A shallow protein surface poses a chemical problem: small side chains offer a partner little to grip, and charged neighbours must stay solvated or find a counterpart. This site on a phage gp6-like head-tail connector protein, from an unclassified Microbacterium, combines alanine-rich helical surface with larger apolar residues, aspartates and arginines.

Target sequence: MITLADLKAYLDIESTKDDPFIGACAATADALLGAYVGDAVVPEVILERAALEVGAELFIRRATRGANAGQIGTLEGPTFRTARDPLTGVYAMLAPFVGPGVA

Starting binder, a 90-residue helical miniprotein: SREELRRRLEEIEREAERIYEAEERGEDTSLAFERAASQLEEIEEEIRGEMSARAQEAVRILEKGAEASEDRLFYLFDVILIIRAVLNRQ

The predicted pose of the binder on its target:
């Protein structure tokens, strides 16, 4: 759905030192969206935008060392949301095309 | 069973969270990580026939990245996400 270059541009990253992990985030986003969407027909531009959002979420999780620890200080326990559903932010944009949806 | 696989996956996720904590404390987590990664690979093998080619390739990339990186735990968390997505498909 998206390339390493697409995700780097979305993240505004020019350095190549994180390319292995950014590439892994792109691959993971493809896999997660593929599993969610299944055989549903989704416009390519919507899938690409969803993939960028999911890949960015996965990358940001590392950058903040589990968003909870970096964003909310030191009191939050180790039960972080590093394994939280990264598709949360894209369900609304996919909903018209996946599942029961709009007629 | 699929329910048993989900339970095993949840146990691995909790272990990964404990490994994260231990790394925050500066502890050596190498053995615990290798055990968690091995257990996760066992589940991946059991469900490989249900995984798309893209999902299989993503897991391969992630597992290789985990072997060679200080970010190994985040690669492991991403494998967990993919396997959960496969197990949760109807």
């Amino acid at each position: 759905m998206i390339t390493l270059a697409d995700l780097k541009a979305y993240l505004d990253i020019e350095s190549t030192k994180d390319d292995p992990f950014i590439g892994a985030c792109a691959a993971t986003a493809d896999a997660l969206l593929g599993a969610y969407v299944g055989d549903a027909v989704v416009p390519e531009v919507i899938l690409e935008r969803a993939a960028l959002e999911v890949g960015a979420e996965l990358f940001i999780r590392r950058a903040t060392r589990g968003a909870n620890a970096g964003q909310i200080g030191t009191l939050e326990g180790p039960t972080f949301r590093t394994a939280r559903d990264p598709l949360t932010g894209v369900y609304a944009m996919l909903a018209p095309f996946v599942g029961p949806g709009v007629a | 069973s699929r329910e048993e696989l989900r339970r095993r996956l949840e146990e691995i996720e909790r272990e990964a969270e404990r490994i994260y904590e231990a790394e925050e404390r500066g502890e050596d987590t190498s053995l615990a990580f290798e055990r968690a990664a091995s257990q996760l690979e066992e589940i991946e093998e059991e469900i490989r026939g249900e995984m798309s080619a893209r999902a299989q390739e993503a897991v391969r990339i992630l597992e290789k990245g985990a072997e060679a990186s200080e970010d190994r735990l985040f690669y492991l968390f991403d494998v967990i996400l993919i396997i959960r997505a496969v197990l949760n498909r109807q």

All structures and binding effects described here were computed, not observed. Every substitution was in the binder, and each step was made on the best design so far, called the reference.

## Step 1: Two sites on helix 4

Phe74→Lys/Asp78→Leu replaced a ring lying against target Phe21, Arg61, Arg62 and Arg65, and a carboxylate against target Thr28. Predicted affinity increased, and the variant became the reference. Lys74 retained target Phe21 and Arg62, while Leu78 reached Phe21, Ala24, Thr28 and Leu58. A hydrocarbon probably suited this largely apolar patch better than a charge, although neither substitution was tested alone.

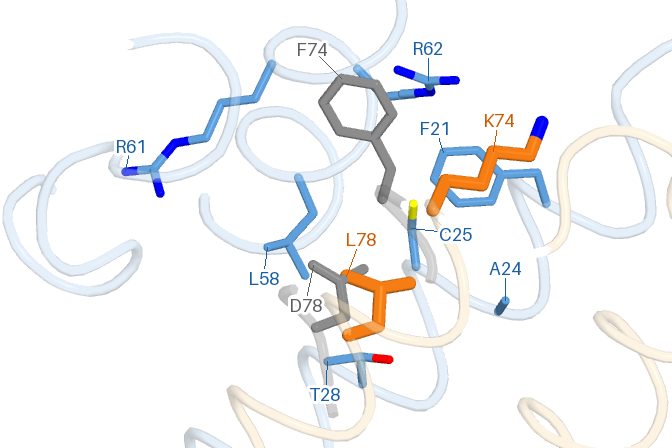
Phe74→Lys/Asp78→Leu near target Phe21, Thr28, Leu58 and Arg62, with old side chains gray, new ones orange and target residues blue. Here and below, any dashes link polar atoms that lie close in one sampled model; the text goes by what most predictions agree on, which may be fewer bonds.

## Step 2: Helices 3 and 4

In Arg54→Tyr/Ala55→Glu/Phe77→Ser/Leu81→Tyr, the old residues had touched, respectively, target Met1, Asp30 and Ala31; Ala31, faintly; Phe80; and Pro86. The modelled binder held the target far less firmly. Tyr81 hydrogen-bonded to target Arg61, but Tyr54 only grazed Ala31, and binder Ile82 and Arg89 lost contacts, perhaps outweighing that gain.

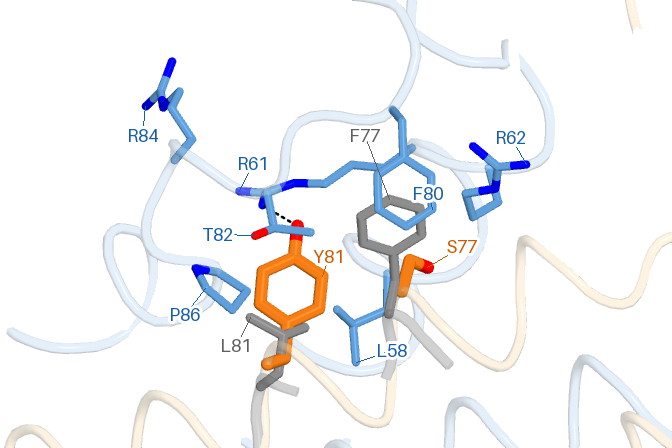
Leu81→Tyr/Phe77→Ser near target Arg61, Phe80 and Pro86.

## Step 3: Positions 20 and 74

Tyr20→Leu/Lys74→His altered residues resting on target Phe80 and on target Phe21 and Arg62, respectively. Next to the reference, the variant was predicted to bind about equally well and was not kept. Leu20 lay against target Arg65, and His74 preserved the lysine's partners, suggesting a like-for-like exchange.

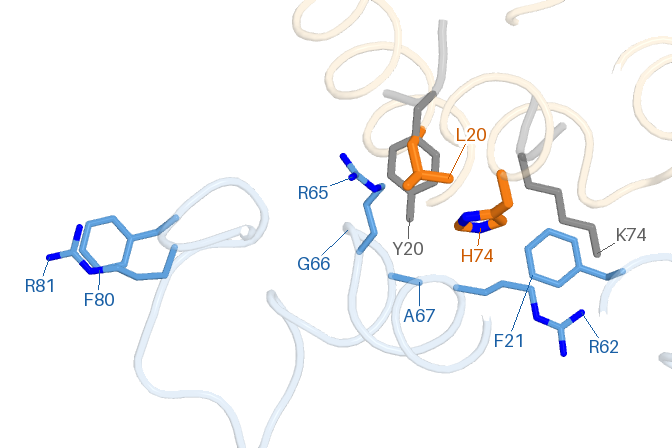
Lys74→His/Tyr20→Leu near target Phe21, Arg62, Arg65 and Phe80.

## Step 4: Along helix 4

Phe77→Thr/Arg89→Trp removed a ring on target Phe80 and an arginine that contacted target Ala35 and hydrogen-bonded to its backbone. Computed affinity was roughly maintained, leaving the reference unchanged. Thr77 met target Thr82, and Trp89 spread over Ala35, Tyr36 and Leu87. The added packing may merely have offset what was lost.

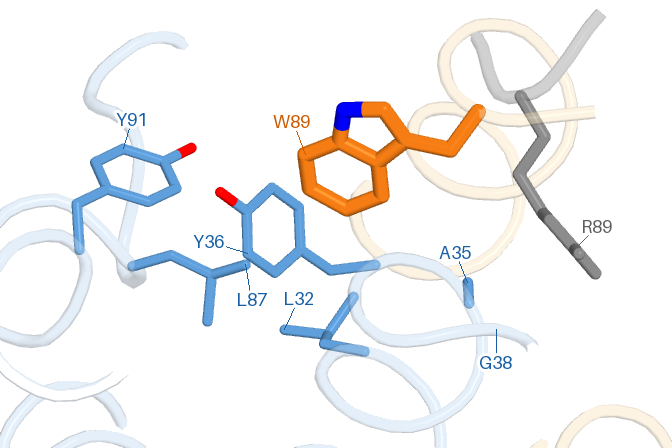
Arg89→Trp near target Ala35, Tyr36 and Leu87.

## Step 5: Positions 55 and 77

Before Ala55→Ile/Phe77→Ser, the alanine brushed target Ala31 and the ring lay on target Phe80. With the pair, the binder was expected to hold the target less firmly. Ile55 found no steady partner, Ser77 scarcely reached Phe80, and the binder shifted, losing packing on target Ala24 and Ala27. Since threonine had been tolerated at 77, bulk at 55 was the likelier cause.

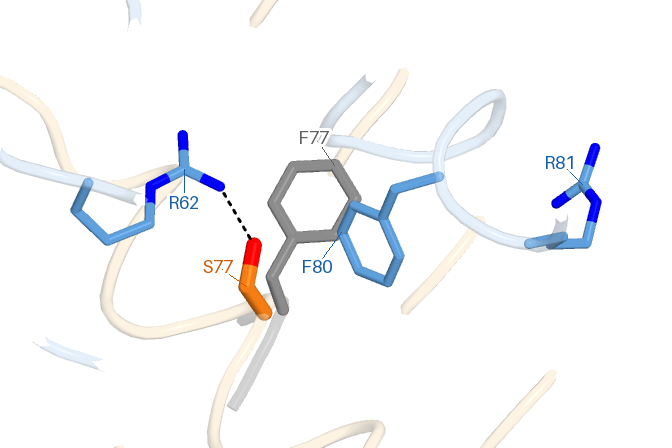
Phe77→Ser near target Arg62, Phe80 and Arg81.

## Step 6: Two charged residues

Glu13→Asp/Arg54→Gln changed a glutamate with no steady partner and the arginine against target Met1, Asp30 and Ala31. The variant was predicted to bind about as well as the reference, which stood. Asp13 formed a salt bridge with target Arg84, possibly compensating for the lighter touch of Gln54.

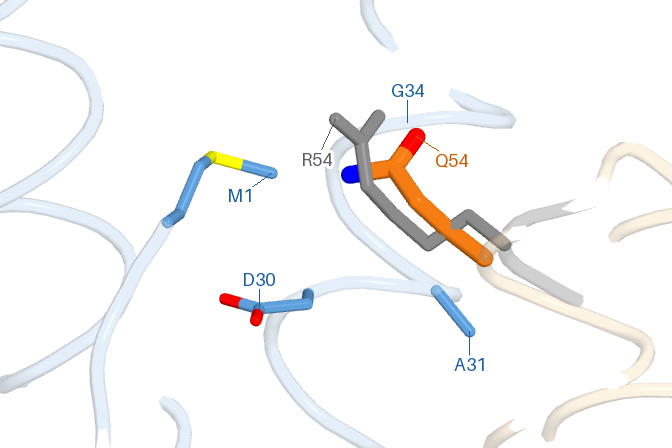
Arg54→Gln near target Met1, Asp30 and Ala31.

## Step 7: Across three helices

In Tyr20→Leu/Glu21→Tyr/Ala58→Gly/Ile82→Ser, binder Glu21 had no steady contact, while Tyr20 had touched target Phe80, Ala58 target Ala27, and Ile82 target Thr28 and Ala31. Predicted affinity fell sharply. No reliable complex emerged, so any explanation is tentative: glycine and serine strip away apolar surface, and glycine also destabilizes helices.

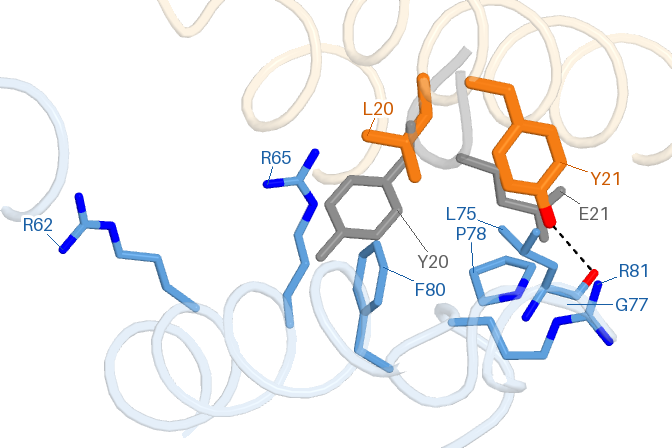
Tyr20→Leu/Glu21→Tyr near target Arg65 and Phe80.

## Step 8: Helices 1 and 4

Glu17→Leu/Glu21→Asp/Lys74→Tyr/Tyr75→Asn replaced two glutamates with little or no target contact, the lysine on target Phe21 and Arg62, and the tyrosine on target Phe21 and Ala24. The modelled hold became much weaker. Tyr74 made broader contacts, but Asn75 hardly reached Phe21, the binder moved, and its Leu78 left target Ala24 and Leu58. The ring at 75 may have helped seat the helix.

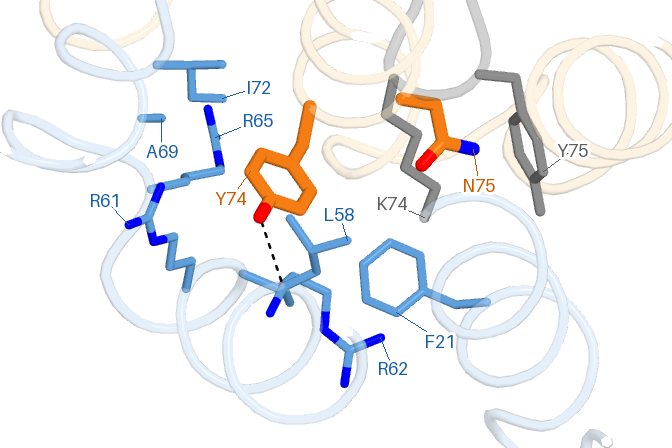
Lys74→Tyr/Tyr75→Asn near target Phe21, Leu58 and Arg62.

## Step 9: Mostly helix 4

In Glu21→Arg/Phe77→Asn/Ile82→Val/Arg89→Met, the glutamate had been free of steady contact, and the others had met target Phe80; Thr28 and Ala31; and Ala35, respectively. The variant was expected to bind about equally well and was not retained. Arg21 and Asn77 lacked steady partners, while Val82 kept target Ala31 and Met89 kept Ala35. The ring at 77 appeared dispensable.

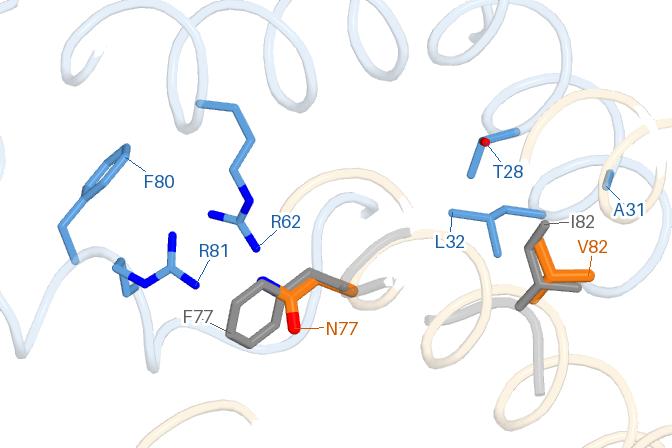
Ile82→Val/Phe77→Asn near target Thr28, Ala31 and Phe80.

## Step 10: Two aliphatic residues

Ile61→Tyr/Leu78→Ile changed a residue skimming target Ala24 and Ala27, and the leucine among target Phe21, Ala24, Thr28 and Leu58. Computed affinity decreased greatly, and the binding geometry was uncertain. Tyrosine may have been too large opposite the alanines, or isoleucine's branch near the backbone may have fitted poorly.

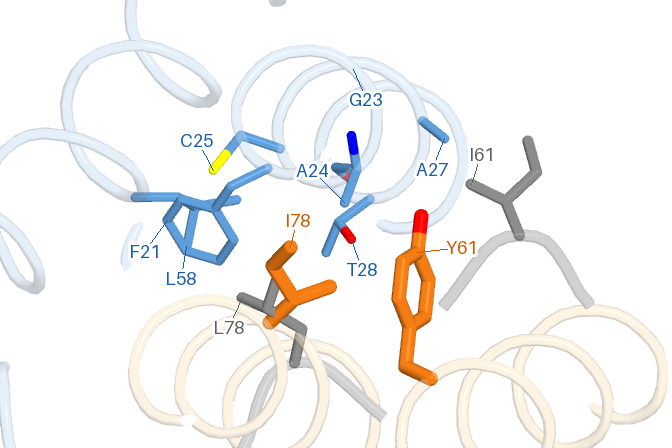
Leu78→Ile/Ile61→Tyr laid onto the reference pose, near target Phe21, Ala24, Ala27 and Leu58.

## Step 11: Helix 3 to helix 4

In Arg54→Asp/Asp71→Glu/Lys74→Gln/Ala85→Leu, the old residues had engaged, in order, target Met1, Asp30 and Ala31; Arg62, through a salt bridge; Phe21 and Arg62; and, lightly, Leu32 and Ala35. The binder was predicted to hold far less firmly. Glu71 kept the bridge, Gln74 hydrogen-bonded to target Arg62, and Leu85 packed more closely. Asp54, however, only skimmed target Ala31 and was plausibly repelled by Asp30.

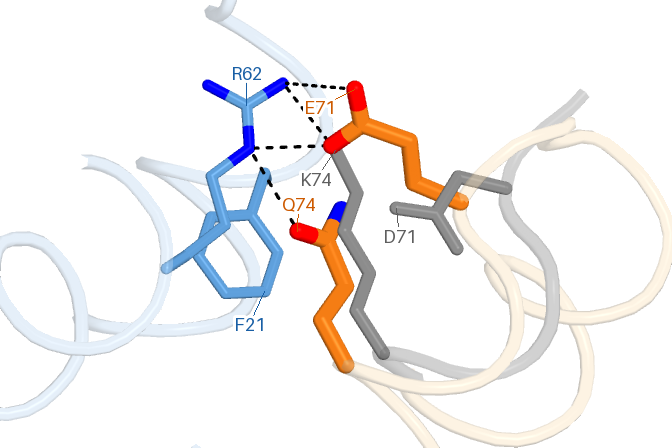
Lys74→Gln/Asp71→Glu near target Phe21 and Arg62.

## Step 12: Four positions

Glu13→Ala/Arg54→Lys/Phe77→Leu/Leu78→Ala altered an unpartnered glutamate, the arginine by target Asp30, the ring on target Phe80 and the leucine between target Phe21 and Leu58. Next to the reference, predicted binding was much worse, with no dependable placement. The other three positions had each tolerated change, so a cavity left by Ala78 was the leading suspect.

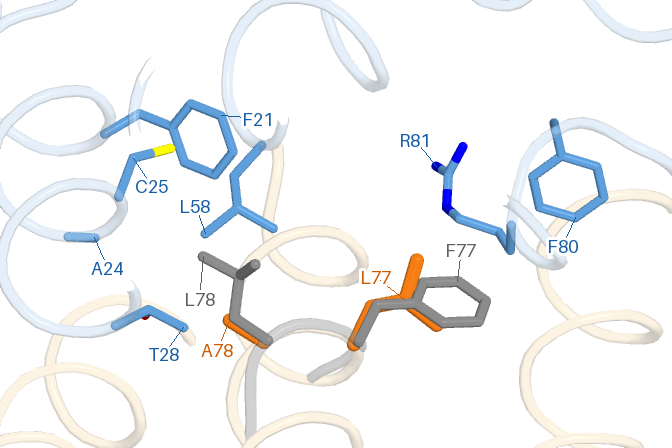
Leu78→Ala/Phe77→Leu laid onto the reference pose, near target Phe21, Leu58 and Phe80.

## Step 13: Helices 1, 3 and 4

Before Glu17→Tyr/Tyr20→Phe/Arg54→Lys/Arg89→Ile, these residues had touched target Arg81 (faintly), Phe80, the Asp30 region and Ala35, respectively. Predicted affinity was essentially maintained, and the reference stood. Tyr17 met target Ile72 and Phe20 met Arg65, while Lys54 loosened and Ile89 lost steady contact. Gains and losses apparently balanced.

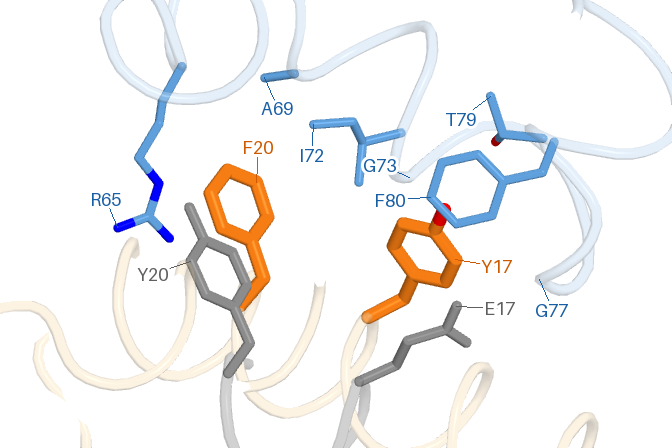
Tyr20→Phe/Glu17→Tyr near target Arg65, Ile72 and Phe80.

## Step 14: Helix 3, loop and helix 4

In Ala55→Asn/Ile61→Leu/Asp71→Gln/Ile82→Thr, the first two residues had grazed target Ala24, Ala27 and Ala31 between them, Asp71 had paired with target Arg62, and Ile82 had covered target Thr28 and Ala31. The computed hold was far weaker, and no trustworthy complex formed. Losing a charge pair and placing polar groups by target Ala31 could both have contributed.

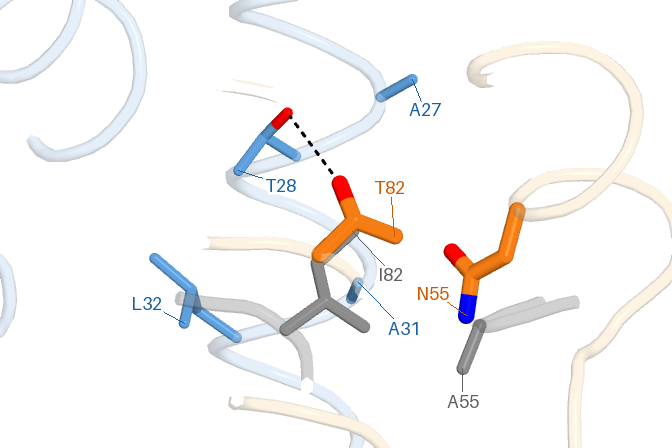
Ile82→Thr/Ala55→Asn near target Thr28 and Ala31.

## Step 15: Positions 55 and 74

Ala55→Val/Lys74→Ile replaced the alanine brushing target Ala31 and the lysine on target Phe21 and Arg62. The variant was predicted to bind far worse. Ile74 kept both partners, but Val55 had no steady contact. As in step 5, the binder shifted and its Ala58 and Leu62 left target Ala27 and Ala24, again suggesting little room at 55.

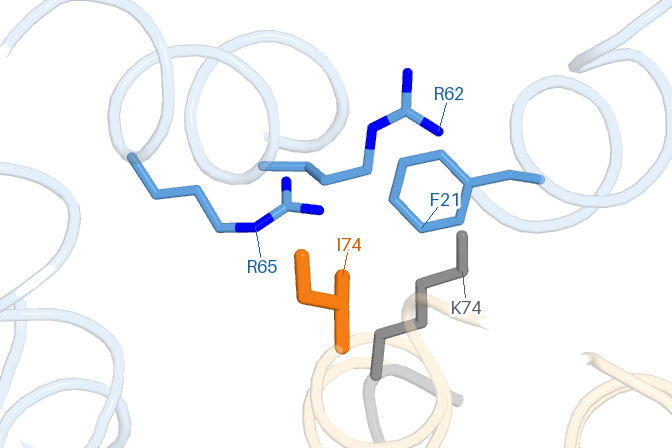
Lys74→Ile near target Phe21, Arg62 and Arg65.

## Step 16: Position 54 and helix 4

In Arg54→Asp/Lys74→Phe/Leu81→Met/Ala85→Arg, the old residues had met, in order, the target's Asp30 region; Phe21 and Arg62; Pro86; and, lightly, Leu32 and Ala35. Modelled affinity dropped steeply. Phe74 added target Arg65, Met81 reached Leu58 and Arg61, and Arg85 formed a salt bridge with target Asp85. Asp54 again lost touch with target Asp30, consistent with repulsion, although binder position 85 had also been enlarged both times.

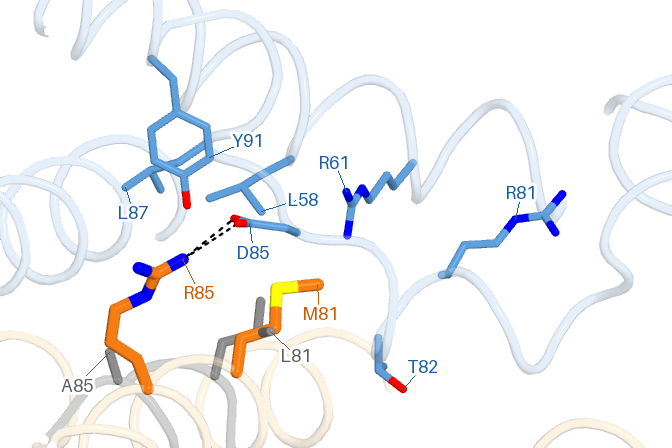
Leu81→Met/Ala85→Arg near target Leu58, Arg61 and Asp85.

## Step 17: Two leucines and two charges

Glu24→Gln/Leu62→Asn/Lys74→His/Leu81→Asp changed an unpartnered glutamate and residues on target Ala24; Phe21 and Arg62; and Pro86, respectively. The binder was predicted to hold the target more firmly and became the reference. Gln24 remained free and His74 kept the lysine's partners, while Asn62 hydrogen-bonded to target Thr28 and Asp81 lay against target Leu32. Binder Leu78 also gained target Cys25. Satisfying the threonine hydroxyl beside apolar packing may have helped, but no substitution was isolated.

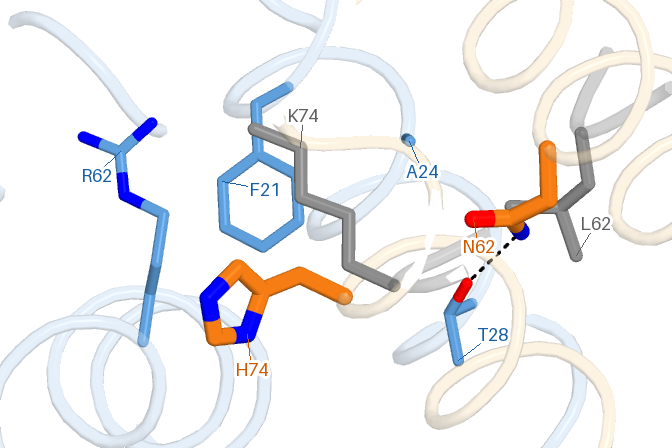
Lys74→His/Leu62→Asn near target Phe21, Ala24, Thr28 and Arg62.

## Step 18: Helix 1, loop and helix 4

In Glu13→Trp/Asp71→Ile/Leu78→Tyr/Arg89→Val, binder Glu13 had been free, Asp71 paired with target Arg62 though close to Asp18, Leu78 nested among target Phe21, Ala24, Cys25, Thr28 and Leu58, and Arg89 on target Ala35. Predicted binding was much worse. Trp13 reached target Arg84 and Val89 kept Ala35, but Ile71 forfeited the salt bridge. Tyr78 hydrogen-bonded to the backbone of target Leu58 yet lost Ala24 and Cys25, suggesting a poorer fit.

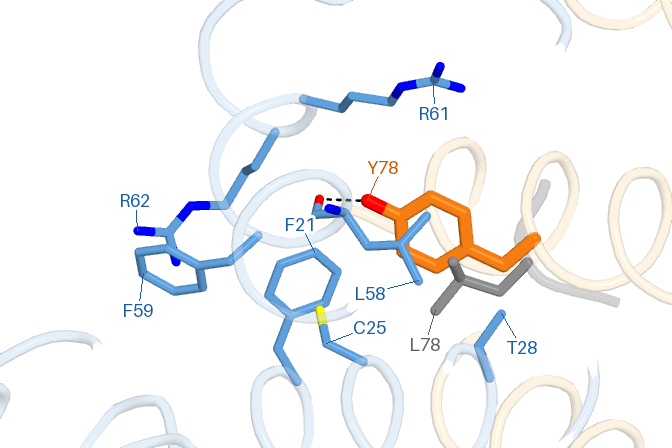
Leu78→Tyr near target Phe21, Cys25, Thr28 and Leu58.

## Step 19: Helices 1, 2 and 4

Before Tyr20→Leu/Ile43→Val/Ile82→Val/Arg89→Ala, binder Ile43 had no steady target contact, and the others touched target Gly66, Thr28 and Ala35, respectively. Computed affinity increased, and the variant became the reference. Leu20 rested on target Arg65, Val82 spanned Thr28 and Ala31, and Ala89 kept Ala35. Binder Gln24 gained a hydrogen bond to the backbone of target Gly66. Smaller side chains may have eased the fit, although Leu20 and Val82 had earlier appeared in neutral variants.

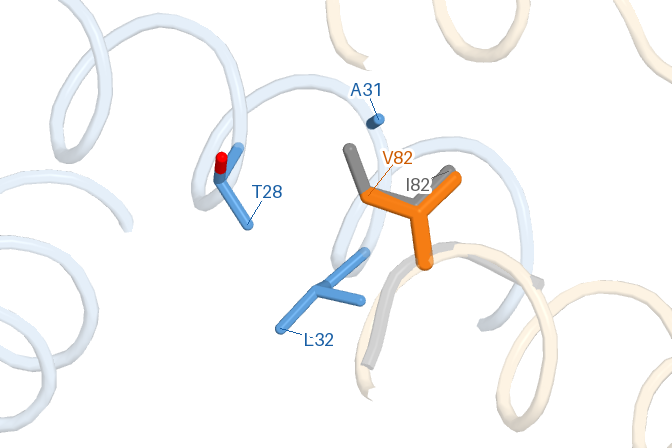
Ile82→Val near target Thr28, Ala31 and Leu32.

## What the site asks of a binder

The best design combined steps 1, 17 and 19. Its interface was modelled with confidence, and it was predicted to bind far better than the starting binder.

Final sequence: SREELRRRLEEIEREAERILEAEQRGEDTSLAFERAASQLEEVEEEIRGEMSARAQEAVRINEKGAEASEDRLHYLFLVIDVIRAVLNAQ

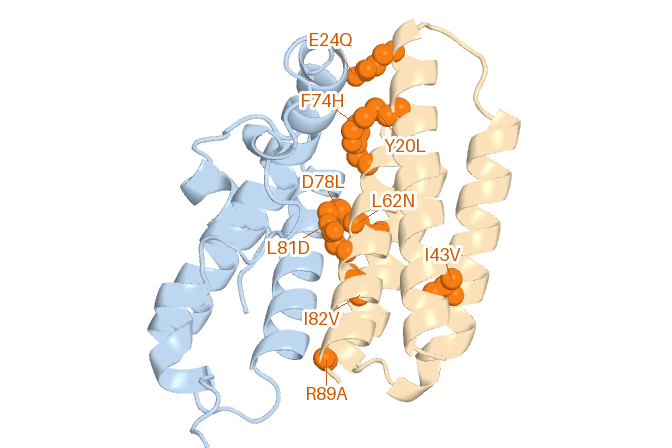
The final complex, with the target pale blue, the binder pale orange and side chains differing from the start as orange spheres.

Because substitutions came in groups, the lessons for single positions are inferences. The predictions favored an apolar centre: binder Leu78 among target Phe21, Ala24, Cys25, Thr28 and Leu58, supported by Tyr75 on target Phe21 and Ala24, and valine or isoleucine at 82 over target Thr28 and Ala31. Lysine or histidine served at 74, and alanines at 55, 58 and 85 suited the shallow target helix.

Around this centre, the favored design paired binder Asn62 with target Thr28, Asp71 with target Arg62, and Arg54 with target Asp30, although lysine and glutamine were tolerated at 54. Binder positions 20, 77 and 89 accepted varied side chains.

The predictions argued against enlarging binder Ala55 or Ala85, putting an acid at 54, a polar residue at 82, or anything tried in place of Leu78. Extra contacts at the rim did not rescue variants that disturbed the central fit.